Single and paired changes to a minibinder against a rhamnosyltransferase

The starting design was a helical minibinder of 67 residues, set against dTDP-Rha:alpha-D-GlcNAc-pyrophosphate polyprenol, alpha-3-L-rhamnosyltransferase. All structures and binding outcomes here were predicted by computation, and none was measured.

Target sequence: MQVGLSVVLYNTKEEEIKLLLDSISLSSIKYLLIIVDNSPVSDRKVLFDGNENYYYIHNPSNPGFGASHNIAIKESISRNYEYHFVINPDVFFKVDVITPMIAFIKSDAKIGMVMPQILNLDGSIQNLPKLLPSPISLLLRKLKWPNFLYEKFINKYELRFVPNNKIYNAPILSGCFTLFRIEALEKVGLYDDSFFMYFEDWDLSRRVHKIYKTVYYPNVSIYHGYESGANKSRKLFNIFIKSAQTYFNKWGWIRDKERKNINRITLKQFYNEI

Starting design: DEDIDEEFFMYLMKNYSPEEILKAIKSGNPSSFVSSYKEAKSSGKDVSDFKEELLKKFLIFLFRDVN

In silico complex, binder last:
Amino acid sequence: MQVGLSVVLYNTKEEEIKLLLDSISLSSIKYLLIIVDNSPVSDRKVLFDGNENYYYIHNPSNPGFGASHNIAIKESISRNYEYHFVINPDVFFKVDVITPMIAFIKSDAKIGMVMPQILNLDGSIQNLPKLLPSPISLLLRKLKWPNFLYEKFINKYELRFVPNNKIYNAPILSGCFTLFRIEALEKVGLYDDSFFMYFEDWDLSRRVHKIYKTVYYPNVSIYHGYESGANKSRKLFNIFIKSAQTYFNKWGWIRDKERKNINRITLKQFYNEI
Amino acid sequence: DEDIDEEFFMYLMKNYSPEEILKAIKSGNPSSFVSSYKEAKSSGKDVSDFKEELLKKFLIFLFRDVN
């Protein structure tokens, strides 16, 4: 069995790329890493030459992260792969995470998407699983005001009350390292390329969640915290706002009964633990 | 079972400008807004009334100005 992996690069530091390559080389399962390099110049290509495990594509039009991963997912589909990992370039791991995640998704055909535990460099957990967002949840998350409402909200919204070792179904498994069942992507569609950046992963997670389980799997962990040093700019803010508007225009700004129902069902998993 | 955080913010967005809400956030003092909300709720007013266009404006304004 062979699994597809994809990473999208944009002027990515060589040291980040090398750390990622070292991490995925730990896999006991045969893989093809499909690199979609959106940089204007292909000066990272040499890192991938001469290795049959790598497939490098220079894509200087830079159509966005979702559109770029779709190129790689389509390659996995054309090769008849059953599973595909979507990977950010700034992650690493020190043990084989790929094999146990594949074993887990294979254990239950109802699982369409899996995310592992994501750690900061200091070993603390990043709280990435979430309920489906509303515009107000984004505002509360950003503003953190008033503090007493925020603390109650964020504990629920980011599922922080759930024990760190529990496997569970969550509608948003946004993050830097995500395993998909390709059959699920064929049923619900790939990334919506109307999102240039931000929200493309939340949109896809929501679509997969409607038909398949989208499972947080904390039995394995990866690190995400290599700092590029960028990146709060007016340009990134404008992209975020445009993507938020695209998301809520698609799913509803206020009257999203599906969101309320999905969030209720998600929380219901934990009634005995609340 | 009511989402009080959502209801509270919808009330604020209906009754105050983005600038007024931002000023209260920067001061760190929500007291007058909390009192206004509680009074409206106790008087039987529908505090959850909502305008989609206001929410869009608030999202843009508050995300831009929070530094």

The binder covered a largely hydrophobic surface. Its first helix lay along target Ile136, Leu140 and Leu149, and side chains from its first three helices gathered around Trp145 in a target loop. The fourth helix ran from target Trp253 across Leu139 to Phe237 and Phe240. This design was the initial baseline.

Step 1 changed phenylalanine 8 to tyrosine and phenylalanine 33 to asparagine, and the variant was far inferior by the score. Phe8 had rested on target Pro146 and Leu149, and Phe33 on Trp145. No reliable pose emerged afterwards. Both changes brought polar groups to a greasy patch, a plausible cost that could not be assigned to either alone. Neither was kept.

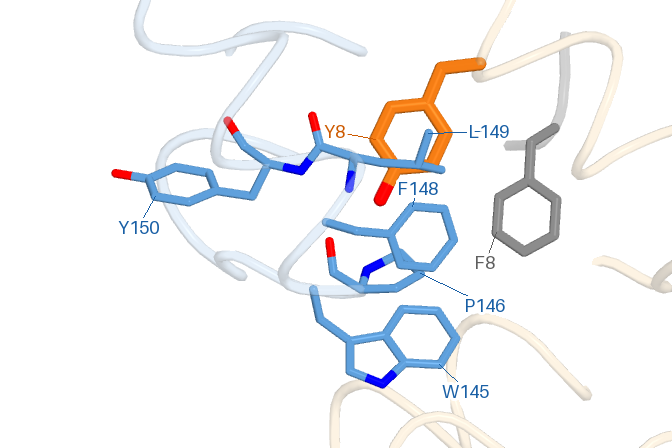
Phenylalanine 8 to tyrosine near target Trp145, Pro146 and Leu149, with the variant laid onto the earlier pose (old side chain gray, new orange, target residues blue). These views use one predicted model apiece and draw its polar contacts as dashes; the text goes by what most predictions agree on, which may be fewer bonds.

Step 2, leucine 59 to phenylalanine, was predicted to strengthen binding. In the fourth helix, Leu59 had touched target Leu139 and Trp253. The ring kept both and also reached Pro135, Leu138 and Ala244, although binder Leu62 lost touch with Leu139. The larger side chain probably filled a hydrophobic hollow that leucine had left partly empty. This became the baseline.

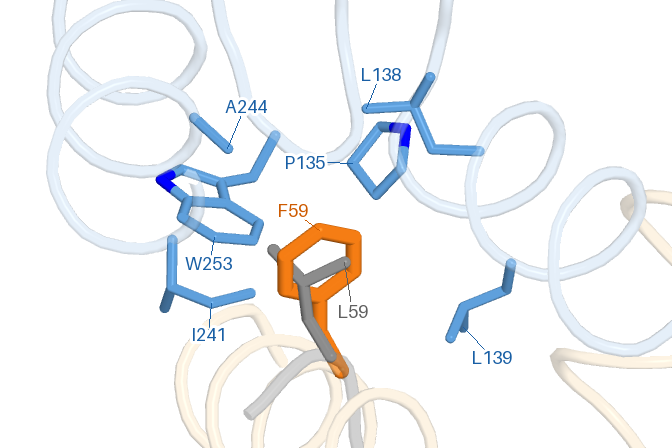
Leucine 59 to phenylalanine among target Pro135, Leu138, Leu139, Ala244 and Trp253.

In step 3, isoleucine 25 went to alanine and phenylalanine 63 to methionine, and the modelled interface improved. Ala25, in the second helix, still met target Leu143 and Trp145. Met63 gave up Phe237 but held Leu138, Leu139, Lys142, Phe240 and Ile241. Elsewhere, the backbone of binder Ala24 gained a hydrogen bond to Trp145, Glu6 formed a salt bridge with target Lys260, and Leu62 regained Leu139, while Val66 left Leu143. Slimmer side chains may have let the helices settle better, but their separate effects were unknown. Both entered the baseline.

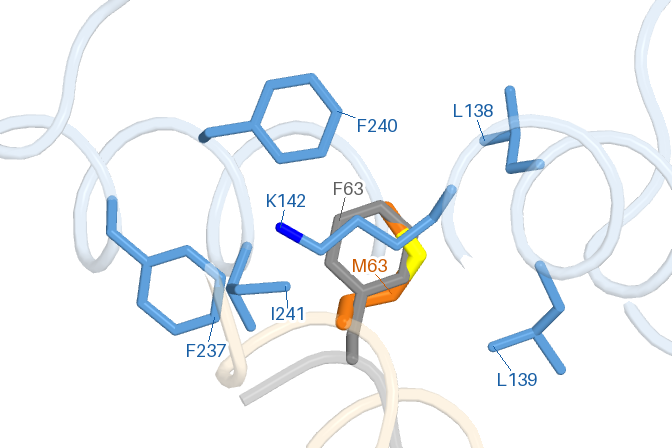
Phenylalanine 63 to methionine beside target Leu138, Leu139, Lys142, Phe237, Phe240 and Ile241.

Step 4 took phenylalanine 9 to tyrosine and asparagine 67 to tyrosine, with essentially no change in the score. Tyr9 stayed on target Ile136 and Leu140, traded packing against Trp145 and Pro146 for Leu143, and hydrogen-bonded to the Trp145 backbone. The previously unengaged end of the binder now touched Phe237 through Tyr67. Lost salt bridges from binder Glu2 to Arg259 and Asp3 to Lys260 may have offset these gains. The baseline stood.

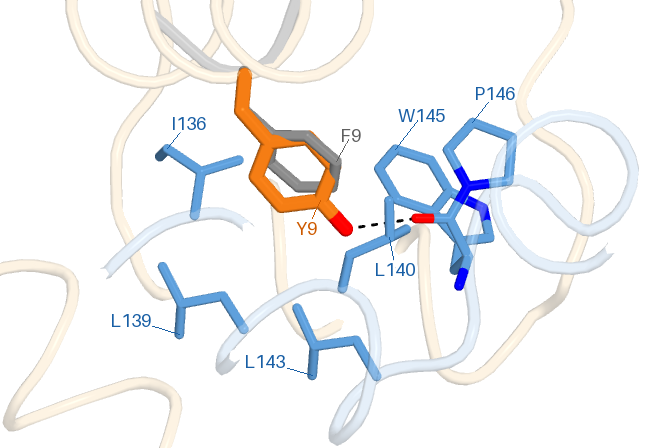
Phenylalanine 9 to tyrosine near target Ile136, Leu140, Leu143 and Trp145.

Aspartate 5 to histidine and phenylalanine 33 to aspartate, in step 5, were strongly disfavored by the calculation. Asp5 had lain against target Leu140 and Phe33 against Trp145, but the variant could not be placed with confidence and was dropped. A polar residue at 33 had now accompanied both large losses, suggesting that Trp145 needed a hydrophobic neighbor there, though that position was never changed alone.

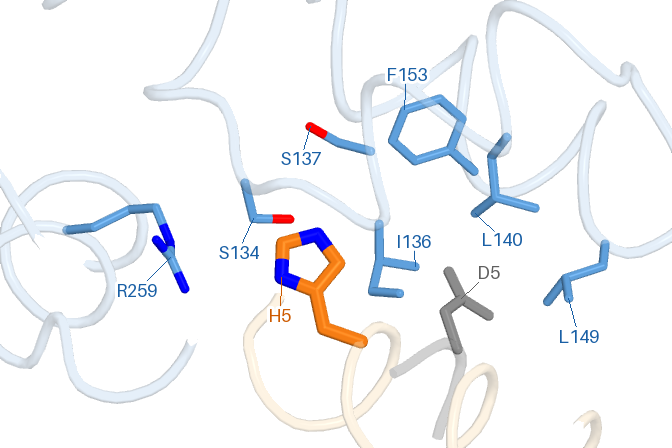
Aspartate 5 to histidine near target Ile136, Leu140 and Arg259.

Step 6, asparagine 29 to aspartate, left predicted binding about where it was. Either version of this loop residue only grazed target Trp145, so the added charge probably had little to act on. Asn29 stayed.

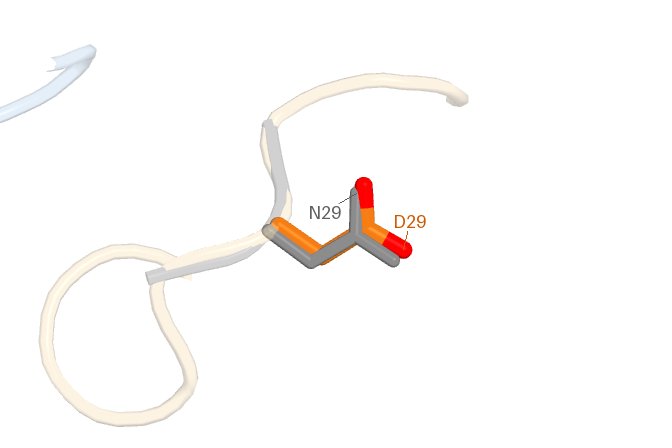
Asparagine 29 to aspartate, with no target residue near enough to draw.

With leucine 12 to aspartate and lysine 56 to arginine in step 7, the modelled interface deteriorated sharply. Leu12 had leaned on target Trp145 and Lys56 on Trp253, and the variant had no dependable pose. Burying a carboxylate beside tryptophan seemed a likelier cause than exchanging positive side chains, but the pairing left that unproven. Both changes were discarded.

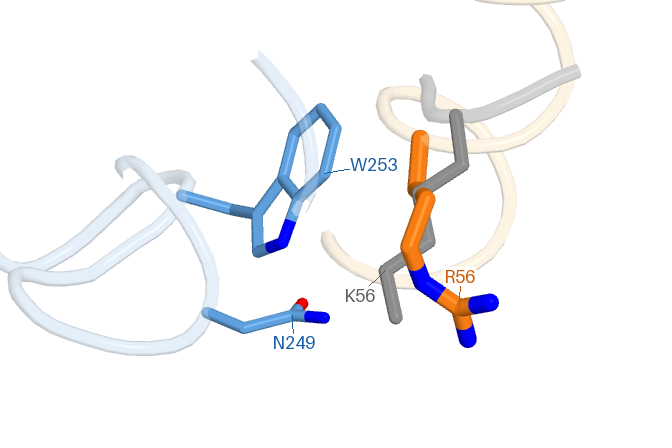
Lysine 56 to arginine beside target Asn249 and Trp253.

Step 8 combined glutamate 2 to aspartate with alanine 24 to methionine and was predicted to impair binding. The shorter Asp2 lost the salt bridge to target Arg259 and only brushed Lys156 and Lys260. Met24 still touched Trp145, but the backbone hydrogen bond disappeared, as did the contact of binder Ala25 with Leu143 and the bridge from Glu6 to Lys260. Extra bulk may have pushed the second helix away, although either change could have contributed. The baseline was retained.

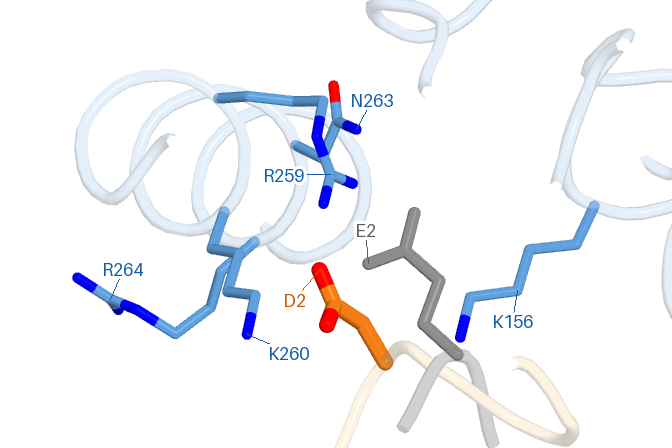
Glutamate 2 to aspartate near target Lys156, Arg259 and Lys260.

The calculation was indifferent to step 9, valine 66 to aspartate. Neither residue made a lasting contact from the binder's tail, which probably explained the tolerance. The change was not adopted.

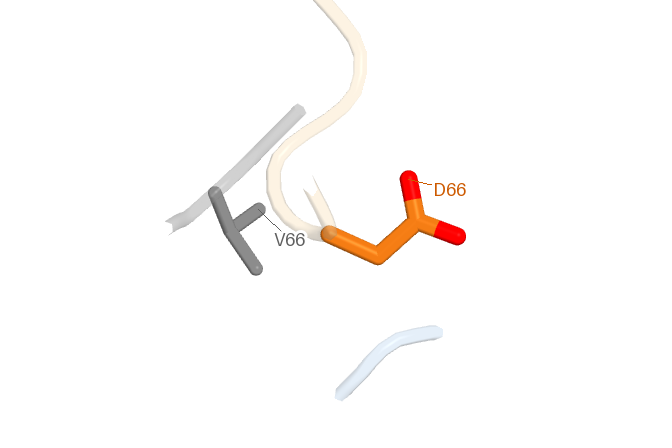
Valine 66 to aspartate, with the old binder laid onto the new pose and no target residue within drawing range.

Step 10, glutamate 2 to alanine, scored about level with the baseline and was set aside. Ala2 lost the bridge to target Arg259, and binder Asp3 and Glu6 lost theirs to Lys260, while Arg64 gained a hydrogen bond to Asn238. The Glu2 bridge thus appeared dispensable, which cast more suspicion on Met24 in step 8.

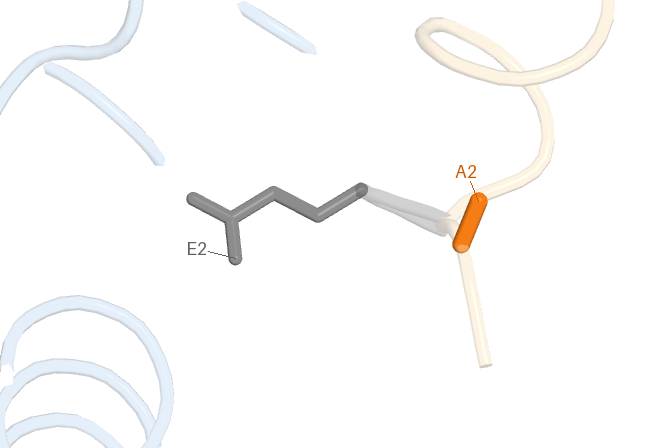
Glutamate 2 to alanine, with the old binder laid onto the new pose and no target residue close enough to show.

Arginine 64 to glutamate and valine 66 to glutamine, in step 11, made no clear difference to predicted binding. Arg64 had sat near the like charge of target Arg234; Glu64 formed a salt bridge with it and kept the contact with Phe237. Gln66 remained unengaged. Better charge matching brought no evident reward, perhaps because water weakens such pairs at an interface edge. Neither change was carried forward.

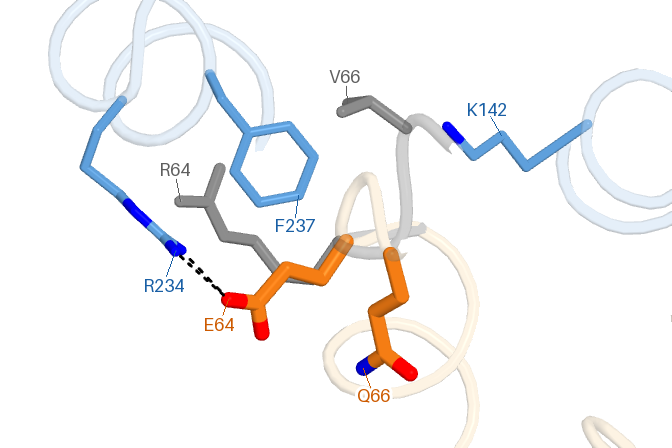
Arginine 64 to glutamate and valine 66 to glutamine, with target Lys142, Arg234 and Phe237.

Step 12, glutamate 6 to isoleucine, was predicted to weaken binding. Isoleucine preserved the first helix's contact with target Ile136 but could not pair with Arg259 and Lys260, and binder Met63 also lost Phe240. Glutamate apparently suited this boundary, laying its carbon chain on the hydrophobic patch and its charge against the basic residues. Glu6 remained.

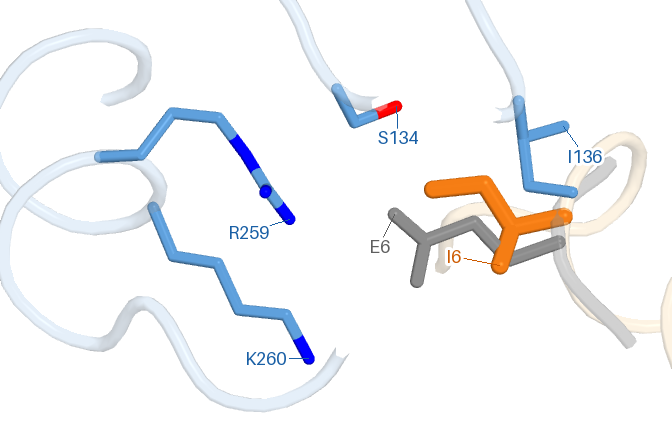
Glutamate 6 to isoleucine near target Ile136, Arg259 and Lys260.

Methionine 63 to tryptophan, in step 13, was inferior by the score. The indole reached target Phe237 and kept Lys142, Phe240 and Ile241, but lost Leu138 and Leu139. Phenylalanine had touched both leucines, so the difficulty was probably tryptophan's size or shape rather than aromatic character. Met63 was kept.

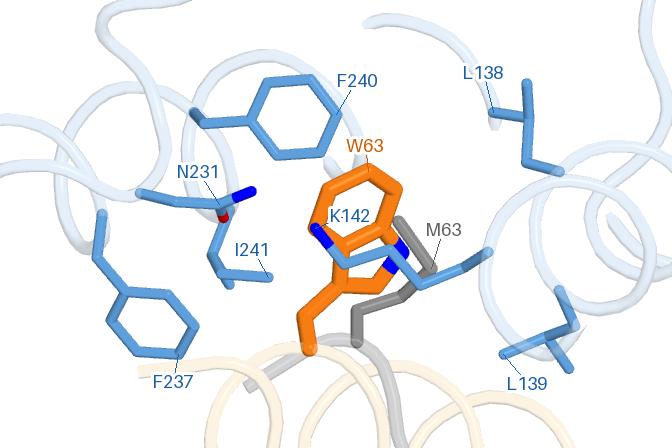
Methionine 63 to tryptophan among target Leu138, Leu139, Lys142, Phe237, Phe240 and Ile241.

Step 14 paired glutamate 2 to phenylalanine with phenylalanine 9 to tyrosine and was favored by the calculation. Phe2 exchanged the Arg259 bridge for packing against target Ile254 and Arg255. Tyr9 again met Ile136, Leu140 and Leu143 and hydrogen-bonded to the Trp145 backbone. Binder Met10 also gained Ile136 and Phe50 gained Ile254, while Asp3 lost Lys260. Since Tyr9 had brought no net gain in step 4, Phe2 may have supplied the difference, but neither was tested alone. Both were adopted.

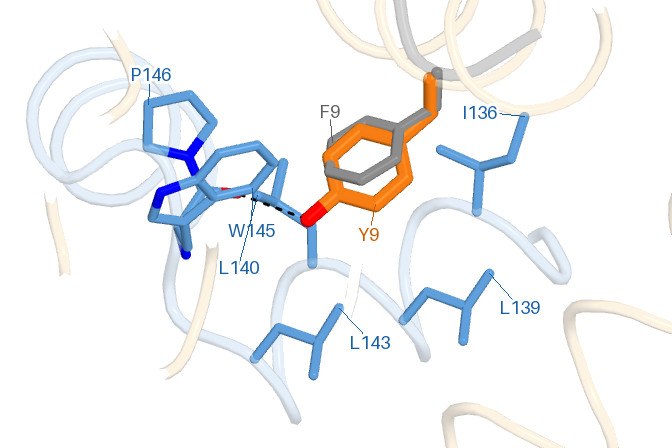
Phenylalanine 9 to tyrosine with target Ile136, Leu139, Leu140, Leu143, Trp145 and Pro146.

That design was the best overall. It carried Phe2, Tyr9, Ala25, Phe59 and Met63, had a confidently modelled interface, and was far superior to the start by the score.

Final design: DFDIDEEFYMYLMKNYSPEEILKAAKSGNPSSFVSSYKEAKSSGKDVSDFKEELLKKFFIFLMRDVN

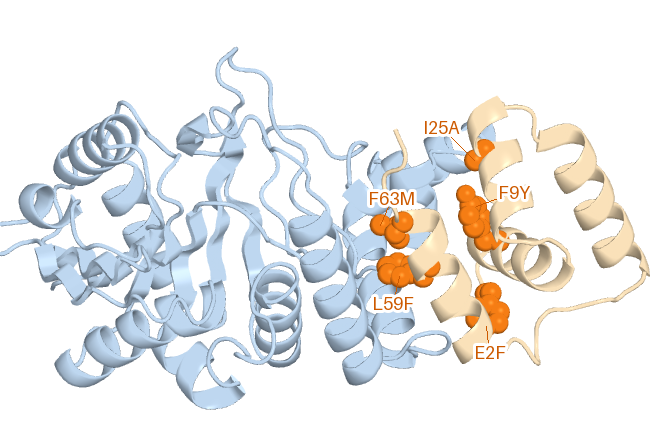
The final complex, with the target pale blue, the binder pale orange and side chains that differ from the start as orange spheres.

For this target, the predictions favored hydrophobic side chains sized to their sites. The clearest single gain was phenylalanine at binder position 59, between target Pro135, Leu139 and Trp253, with flexible methionine nearby at 63. Around target Trp145, the favored designs kept Phe8, Leu12 and Phe33 and had small residues at 24 and 25. They also kept glutamate at 6, facing Arg259 and Lys260. An aromatic at 2 and a hydrogen-bonding tyrosine at 9 were favored together. The calculations argued against tryptophan at 63 and isoleucine at 6 and, on paired evidence only, against polar residues at 12 or 33 and bulk at 24. Charge changes at 29, 64 and 66 offered little predicted benefit.